Mutating a nanobody against a DUF5069 domain-containing protein

The target was a DUF5069 domain-containing protein from Rubritalea, possibly a single domain of it.

Target sequence: MAENITFPRSSKDEIDELPYFLRMCHKIRLRAVGELHQDYHKNLGKVLDLYTCQLLKIEYASLVEAIVTQGLDDQGALDWAYENGVKPESPQKDWWCSFARNLGFRDHLSERLADRKKTAGLAHRNDICSFFDFMDAEEGR

Starting nanobody binder, numbered sequentially along the chain: QVQLVESGGGLVQPGRSLRLSCAASGYTLRLLDVAWYRQAPGKQRELVASIDIDDKTEYADSVKGRFTISRDNGKNTVYLQMNSLKPEDTAVYYCNVYGSSYWGQGTQVTVSS

In silico complex, binder last:
């Protein structure tokens, strides 16, 4: 990643005990003002963005519109998501959070994580066990 | 309330041109990847052209060199310029934004002599 860019906040940051939602919203805001690095553009609304929207039963494009036109902060975006979709509850919320935190660990994406670690020069980092870990490492956290 | 309105279709002879428009409300198209699809009777909807937020475009092989996707962010509108139309291009054309399950009514394009 080039210096002088603003990285999205960590995937591990939580609101209402949900990981990732804050990162998704941060990427939306950075993109809207032209400050999101081009490397992040391909996956907007995809993968963990999509999985988060599926949990909340909202559509990514609608969240983008709401955040941008209403100027929603993080709590406002979450309130919007609960009002327009669902507020997840245990135990399904717990299962989803475990899925998200462990994506890439002994699952169908483990090989891709290993390839991404290799390409990033992080193959020897045994503490990187998930894509959450990988994103943090890649972004200097 | 979200709304995608396709327009610009019609009946034309082979070799002619049409320009389709996709006007959006409830979406900010400059922040989204947008694509045109088409569906002929009895067939599955297929991707025709896409434009990402960096204005990078991709086209189905069957339309490459004849169709051009573009956007006008000031009008919140995406276009499909269709040149050298063939009978095989006959279909209902739809636009859609990535991250949305909403589909408009589409616009009929009929290429026939």
């Amino acid at each position: 990643m080039a210096e002088n860019i603003t990285f999205p906040r960590s995937s591990k940051d939580e609101i209402d005990e949900l990981p990732y939602f804050l990162r998704m919203c941060h990427k939306i805001r950075l993109r809207a003002v032209g400050e999101l690095h081009q490397d992040y553009h391909k996956n907007l609304g995809k993968v963990l963005d999509l999985y988060t929207c599926q949990l909340l039963k909202i559509e990514y494009a609608s969240l983008v519109e709401a955040i941008v036109t209403q100027g929603l902060d993080d709590q406002g975006a979450l309130d919007w998501a609960y009002e327009n979709g669902v507020k997840p509850e245990s135990p399904q919320k717990d299962w989803w959070c475990s899925f998200a935190r462990n994506l890439g660990f002994r699952d169908h994406l483990s090989e891709r994580l290993a390839d991404r670690k290799k390409t990033a020069g992080l193959a020897h980092r045994n503490d990187i066990c998930s894509f959450f870990d990988f994103m943090d490492a890649e972004e200097g956290r | 309330q979200v709304q995608l309105v396709e327009s610009g279709g019609g009946l034309v002879q082979p070799g002619r041109s049409l320009r389709l428009s996709c006007a959006a409300s409830g979406y900010t198209l400059r922040l989204l990847d947008v694509a045109w699809y088409r569906q002929a009777p009895g067939k599955q909807r297929e991707l025709v052209a896409s434009i990402d937020i960096d204005d990078k475009t991709e086209y189905a092989d069957s339309v490459k060199g004849r169709f051009t996707i573009s956007r006008d962010n000031g009008k919140n509108t995406v276009y499909l310029q269709m040149n050298s139309l063939k009978p095989e291009d006959t279909a209902v054309y739809y636009c859609n934004v990535y991250g949305s399950s909403y589909w408009g009514q589409g616009t009929q394009v009929t290429v026939s002599s």

No experimental data stand behind the structures or binding outcomes described here; all are predictions.

The first candidate carried Y27V, in the binder's CDR1 loop, and with it the binder was predicted to bind the target more avidly. Tyr27 had rested against the target's Ala61, whereas the smaller Val27 only grazed Ala61 and Glu65. Nearby, the binder's Leu32 exchanged its contact with the target's Val64 for one with Tyr60. A smaller side chain may have let the loop settle more comfortably, even though position 27 itself made less contact. This candidate became the parent, the design on which further mutations were made.

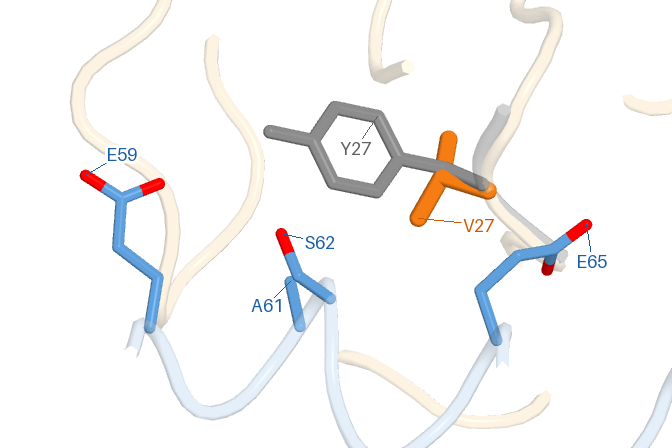
Y27V is shown with the old side chain in gray, the new one in orange, and target residues Glu59, Ala61, Ser62 and Glu65 in blue. These views use one predicted model apiece and draw its polar contacts as dashes; the discussion ignores those that don't recur across predictions.

Applied to the parent, Y98W in CDR3 favored binding in the prediction. Tyr98 had lain against the target's Gly45 and Lys46 and made a hydrogen bond to the Gly45 backbone, and Trp98 did the same. The contacts alone therefore did not explain the gain. Plausibly the broader indole ring gave better cover to this target loop, since glycine leaves its backbone exposed and lysine offers a long hydrocarbon stem. Y98W was carried forward with Y27V.

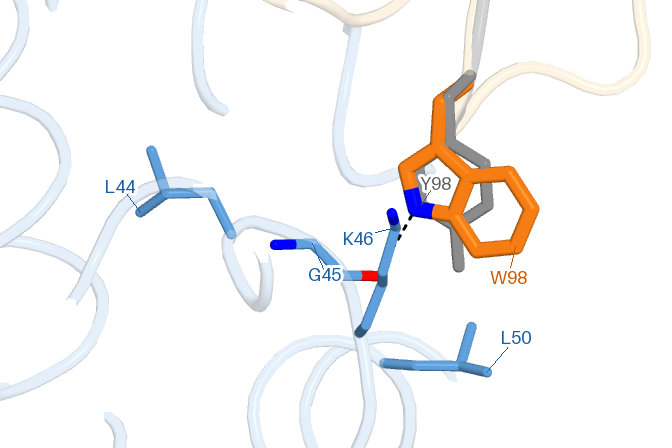
Y98W is shown with target residues Leu44, Gly45, Lys46 and Leu50.

When G99A was engineered into CDR3, the binder was predicted to be a far looser partner. Gly99 had formed backbone-to-backbone hydrogen bonds with the target's Tyr60 and Ala61, but the alanine variant could not be placed reliably on the target. Such bonds bring two main chains very close, and even a methyl group may have been too much to fit. Glycine also allows backbone angles that are costly for other residues. The parent was kept.

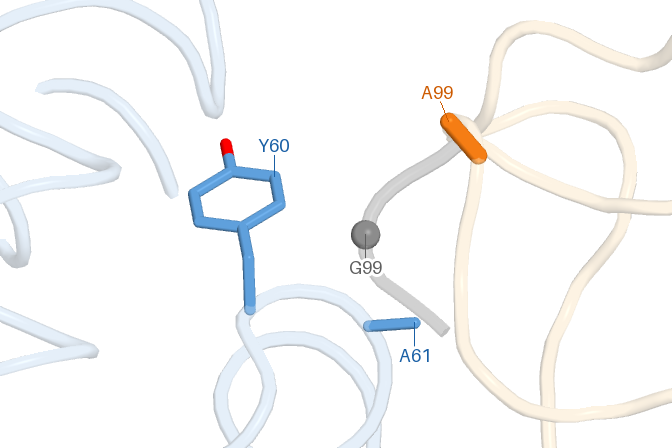
The G99A variant is laid onto the parent's pose beside target residues Tyr60 and Ala61.

All told, the L32W variant was computed to bind the target far more weakly. Leu32, in CDR1, had nestled against the target's helical residues Tyr60 and Ala61, and with tryptophan there no trustworthy arrangement of the complex emerged. A space suited to leucine probably could not take a large, rigid double ring. The mutation was dropped.

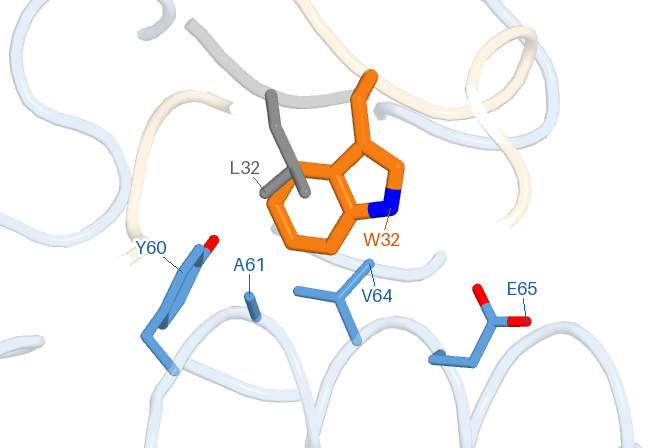
L32W is shown with target residues Tyr60, Ala61, Val64 and Glu65.

With I53V in CDR2, the binder was expected to bind about as before. Ile53 had touched the target's Arg31 and His41 while its backbone made a hydrogen bond to Arg31. Valine, shorter by one carbon, kept that bond and the His41 contact but gave up the packing against Arg31, which apparently contributed little. The parent retained Ile53.

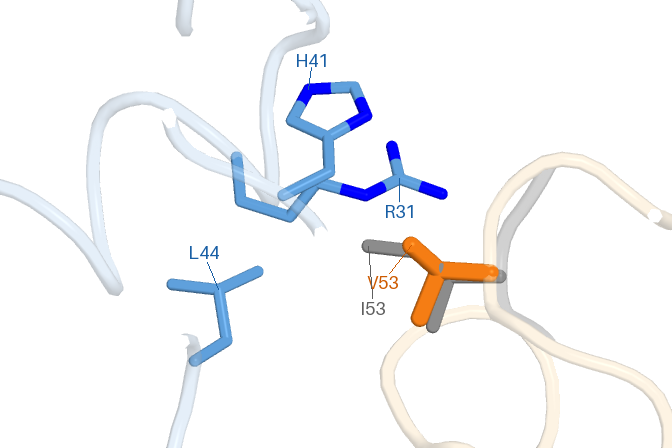
I53V is shown with target residues Arg31, His41 and Leu44.

Applied to the parent, S100E in CDR3 strongly disfavored predicted binding. Ser100 had only brushed the target's Glu59 and Ala61, whereas Glu100 pressed against Glu59 and brought negative charges together. The binder's Gly99 lost its backbone bonds to the target's Tyr60 and Ala61, and its Ser101 lost a backbone bond to Glu59. Closer contact between the binder's Val27 and the target's Ala61 did not compensate. Serine may have helped hold the loop in shape, with charge repulsion adding to the cost of replacing it. The parent stood.

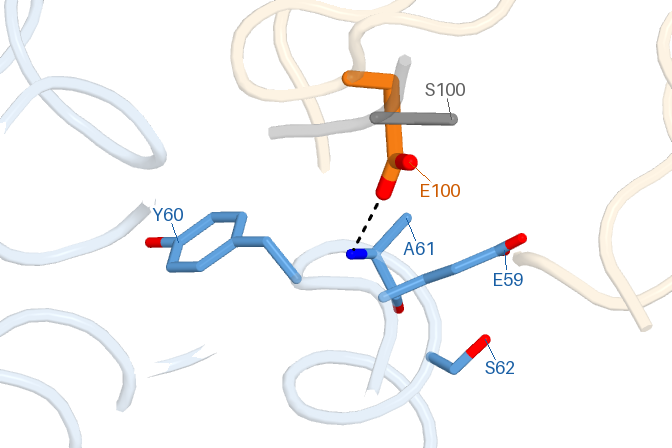
S100E is shown with target residues Glu59, Tyr60, Ala61 and Ser62, with the parent laid onto the new pose.

Once L32Q was built into CDR1, the modelled binder became a looser partner. Gln32 still touched the target's Ala61 and added a hydrogen bond to its backbone, but lacked leucine's contact with Tyr60. Elsewhere, the binder's Asp33 gained a salt bridge to the target's Arg31, and its Trp98 bonded to the backbone of the target's Leu44. The binder's Arg30 lost its hydrogen bonds to the target's Arg31 and Ala32, along with its like-charge approach to Arg31. New polar bonds thus did not guarantee a better design. Taken with L32W, this suggested a need for a medium-sized nonpolar side chain, and Leu32 stayed.

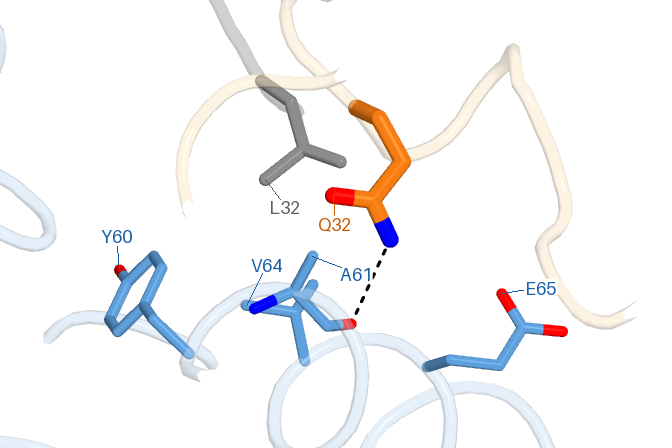
L32Q is shown with target residues Tyr60, Ala61, Val64 and Glu65.

Overall, the G26S variant was predicted to bind more weakly. Both glycine and serine at this CDR1 position made only glancing contact with the target's Glu65, so the contacts offered no explanation. The loop may have relied on glycine's backbone freedom. The mutation was not kept.

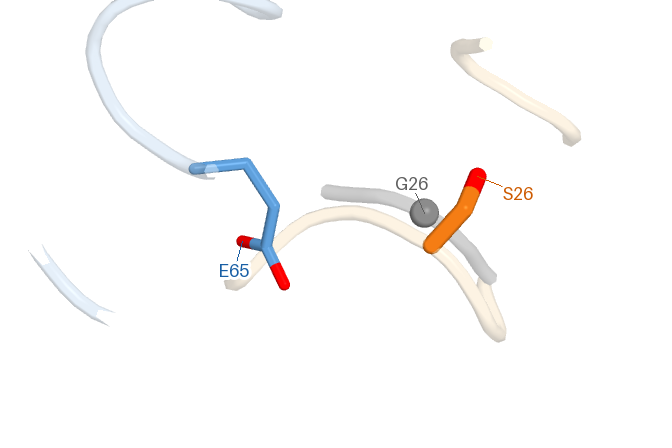
G26S is shown with target residue Glu65.

With G99S, the binder was expected to bind far less avidly. The parent's Gly99 had paired with the backbone of the target's Tyr60 and Ala61, but the serine variant yielded no dependable binding geometry. A small polar side chain fared as poorly as alanine's small nonpolar one, which pointed to space or backbone shape as the constraint. Gly99 remained.

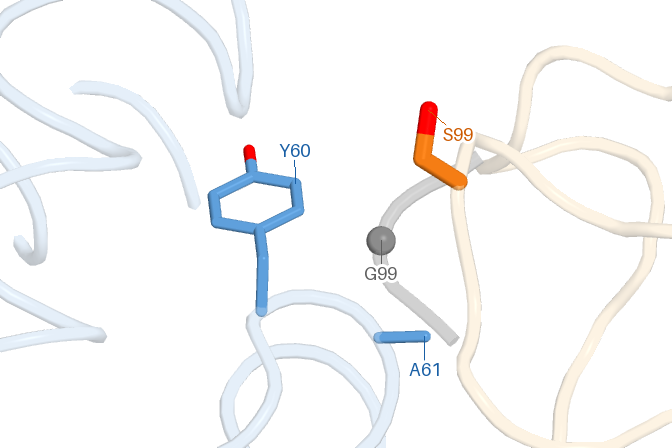
The G99S variant is laid onto the parent's pose beside target residues Tyr60 and Ala61.

Introduced into the parent, G99W heavily disfavored binding in the calculation. Again the binder's position became uncertain, so no new contacts could be assigned. Whatever surface the large ring offered, it seemed no substitute for glycine's close approach to the target's Tyr60 and Ala61. The parent was unchanged.

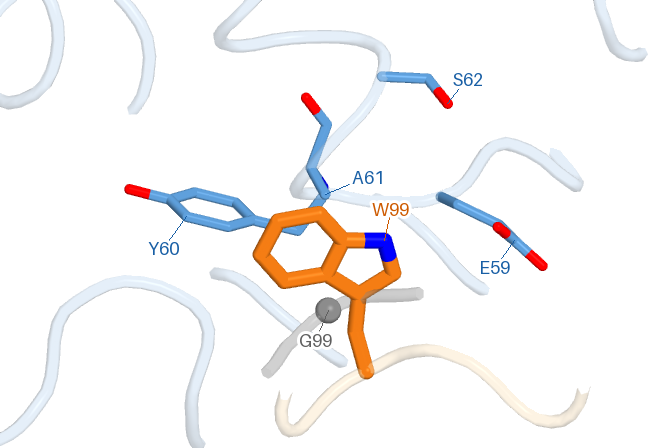
The G99W variant is laid onto the parent's pose beside target residues Glu59, Tyr60, Ala61 and Ser62.

Engineering S101N into CDR3 gave the target a looser predicted partner. Ser101 had hydrogen-bonded to the target's Glu59 through both its backbone and its side chain, and Asn101 kept only the backbone bond. The binder's Ser100 picked up a bond to Glu59, apparently without making up the loss. Serine's short hydroxyl was probably better placed to meet the carboxylate than the longer amide. The candidate was set aside.

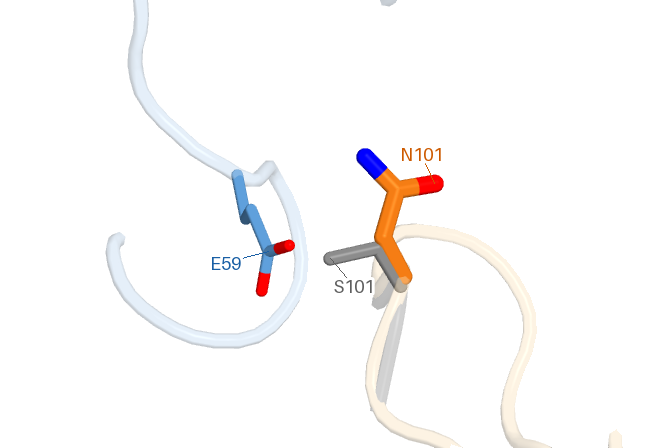
S101N is shown with target residue Glu59.

All told, the V27W variant was computed to bind far more weakly. Like Val27, Trp27 only skimmed the target's Ala61 and Glu65, and it added a light touch on Ser62. These contacts did not account for so large a loss. Still, valine had outperformed both tyrosine and tryptophan here, suggesting that a bulky aromatic ring interfered with the seating of CDR1. Val27 was retained.

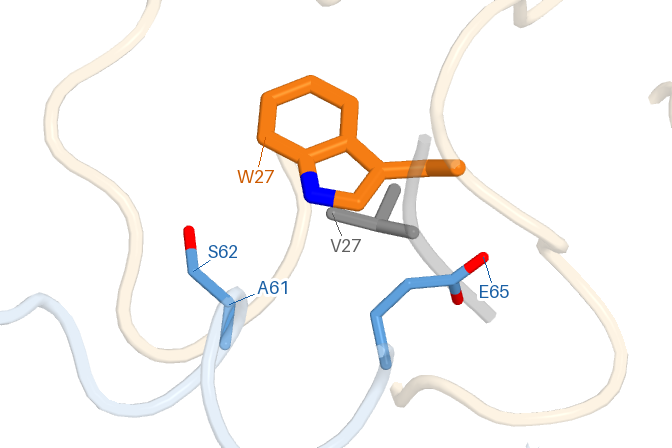
V27W is shown with target residues Ala61, Ser62 and Glu65.

With R30E in CDR1, the binder was predicted to bind much as before. Arg30 had made a hydrogen bond to the backbone of the target's Ala32, but had also held a positive charge near the target's Arg31. Glu30 shed both features while keeping the bond from its own backbone to Arg31. Relief of repulsion may have offset the lost bond, or neither may have mattered much. The parent kept Arg30.

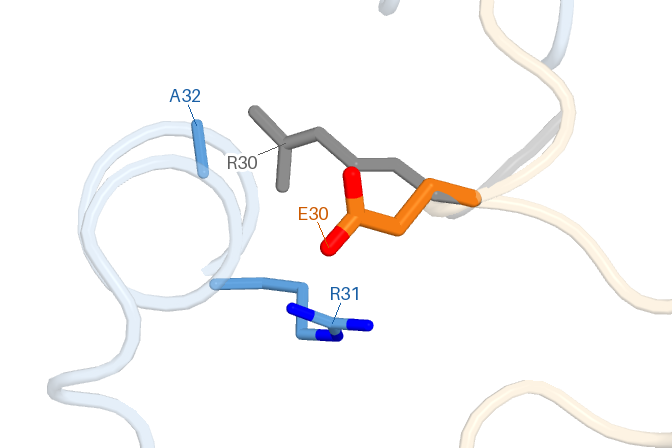
R30E is shown with target residues Arg31 and Ala32.

Applied to the parent, S100G sharply disfavored modelled binding. Although Ser100 had scarcely touched the target's Glu59 and Ala61, removing its side chain left no convincing placement of the binder. Those slight contacts could hardly explain the result. A second glycine beside Gly99 may have made CDR3 too flexible, consistent with the hint from S100E that serine supported the loop's shape. The mutation was discarded.

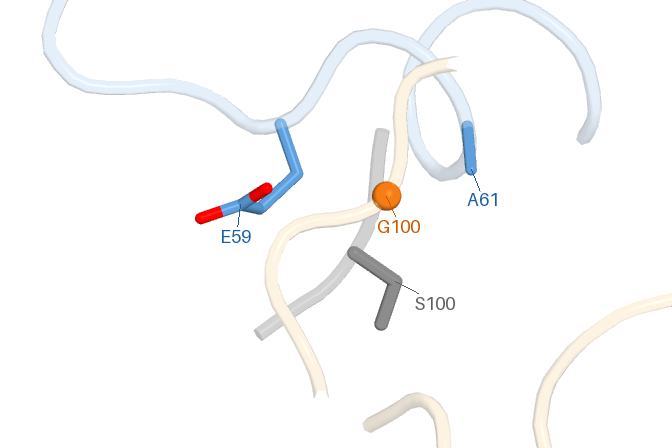
S100G is shown with target residues Glu59 and Ala61.

When T28I was engineered into CDR1, the binder was predicted to be a tighter partner. Thr28 had hydrogen-bonded to the target's Glu65 through its backbone and side chain. Ile28 gave up those bonds and instead lay against Glu65 and Val68, about one helical turn apart. Exposed hydrogen bonds compete with water and often yield little net benefit, so covering nonpolar surface on the helix was plausibly the better trade. This candidate became the parent.

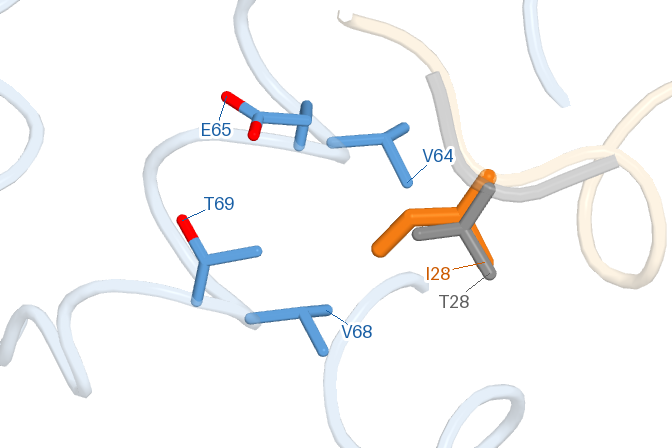
T28I is shown with target residues Val64, Glu65, Val68 and Thr69.

On balance, the S101Q variant was expected to bind more weakly than this new parent. Gln101 preserved the backbone bond to the target's Glu59 but lost serine's side-chain bond, while the binder's Ser100 again gained a bond to Glu59. Both amides thus behaved alike, strengthening the inference that the short hydroxyl suited this spot. Ser101 stayed.

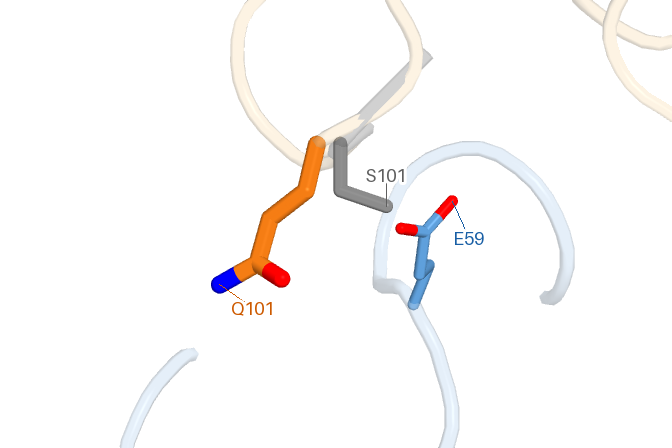
S101Q is shown with target residue Glu59.

The best design overall combined Y27V, T28I and Y98W. It was predicted to bind far better than the starting nanobody, and its interface was modelled with confidence.

Final sequence: QVQLVESGGGLVQPGRSLRLSCAASGVILRLLDVAWYRQAPGKQRELVASIDIDDKTEYADSVKGRFTISRDNGKNTVYLQMNSLKPEDTAVYYCNVWGSSYWGQGTQVTVSS

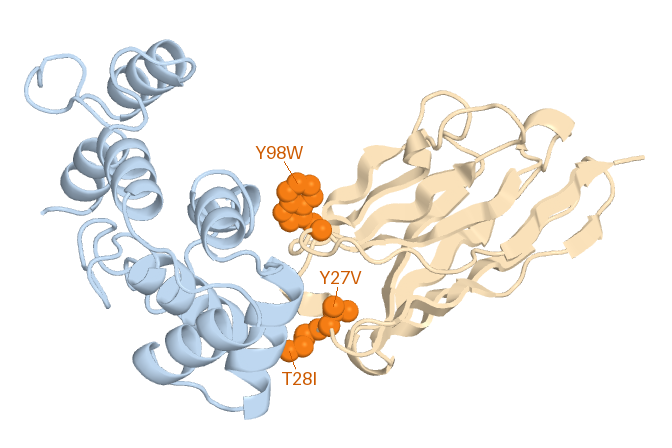
The whole final complex is shown with the target in pale blue, the binder in pale orange, and the side chains changed by Y27V, T28I and Y98W as orange spheres.

For this target, the predictions favored a CDR3 that lay backbone to backbone with the target's Tyr60 and Ala61. That called for glycine at binder position 99, serine at 100, and serine at 101 to engage the target's Glu59. At binder position 98, tryptophan was preferred to tyrosine over the target's Gly45 and Lys46. In CDR1, they favored glycine at 26 and aliphatic side chains of modest size along the target's helix: valine at 27, isoleucine at 28 against Glu65 and Val68, and leucine at 32 against Tyr60 and Ala61.

The modelled interface also included the binder's Leu31 against the target's Arg31, Ala32 and Val64, its Asp33 in a salt bridge with Lys46, and its Asp54 bonded to His41, although none of these was mutated. Binder positions 30 and 53 each tolerated the one substitution tried. The predictions argued against replacing the binder's Gly26, Gly99 or Ser100, and especially against a side chain at 99 or a negative charge beside the target's Glu59. They also disfavored large aromatic rings at binder positions 27 and 32, and amides at 32 and 101.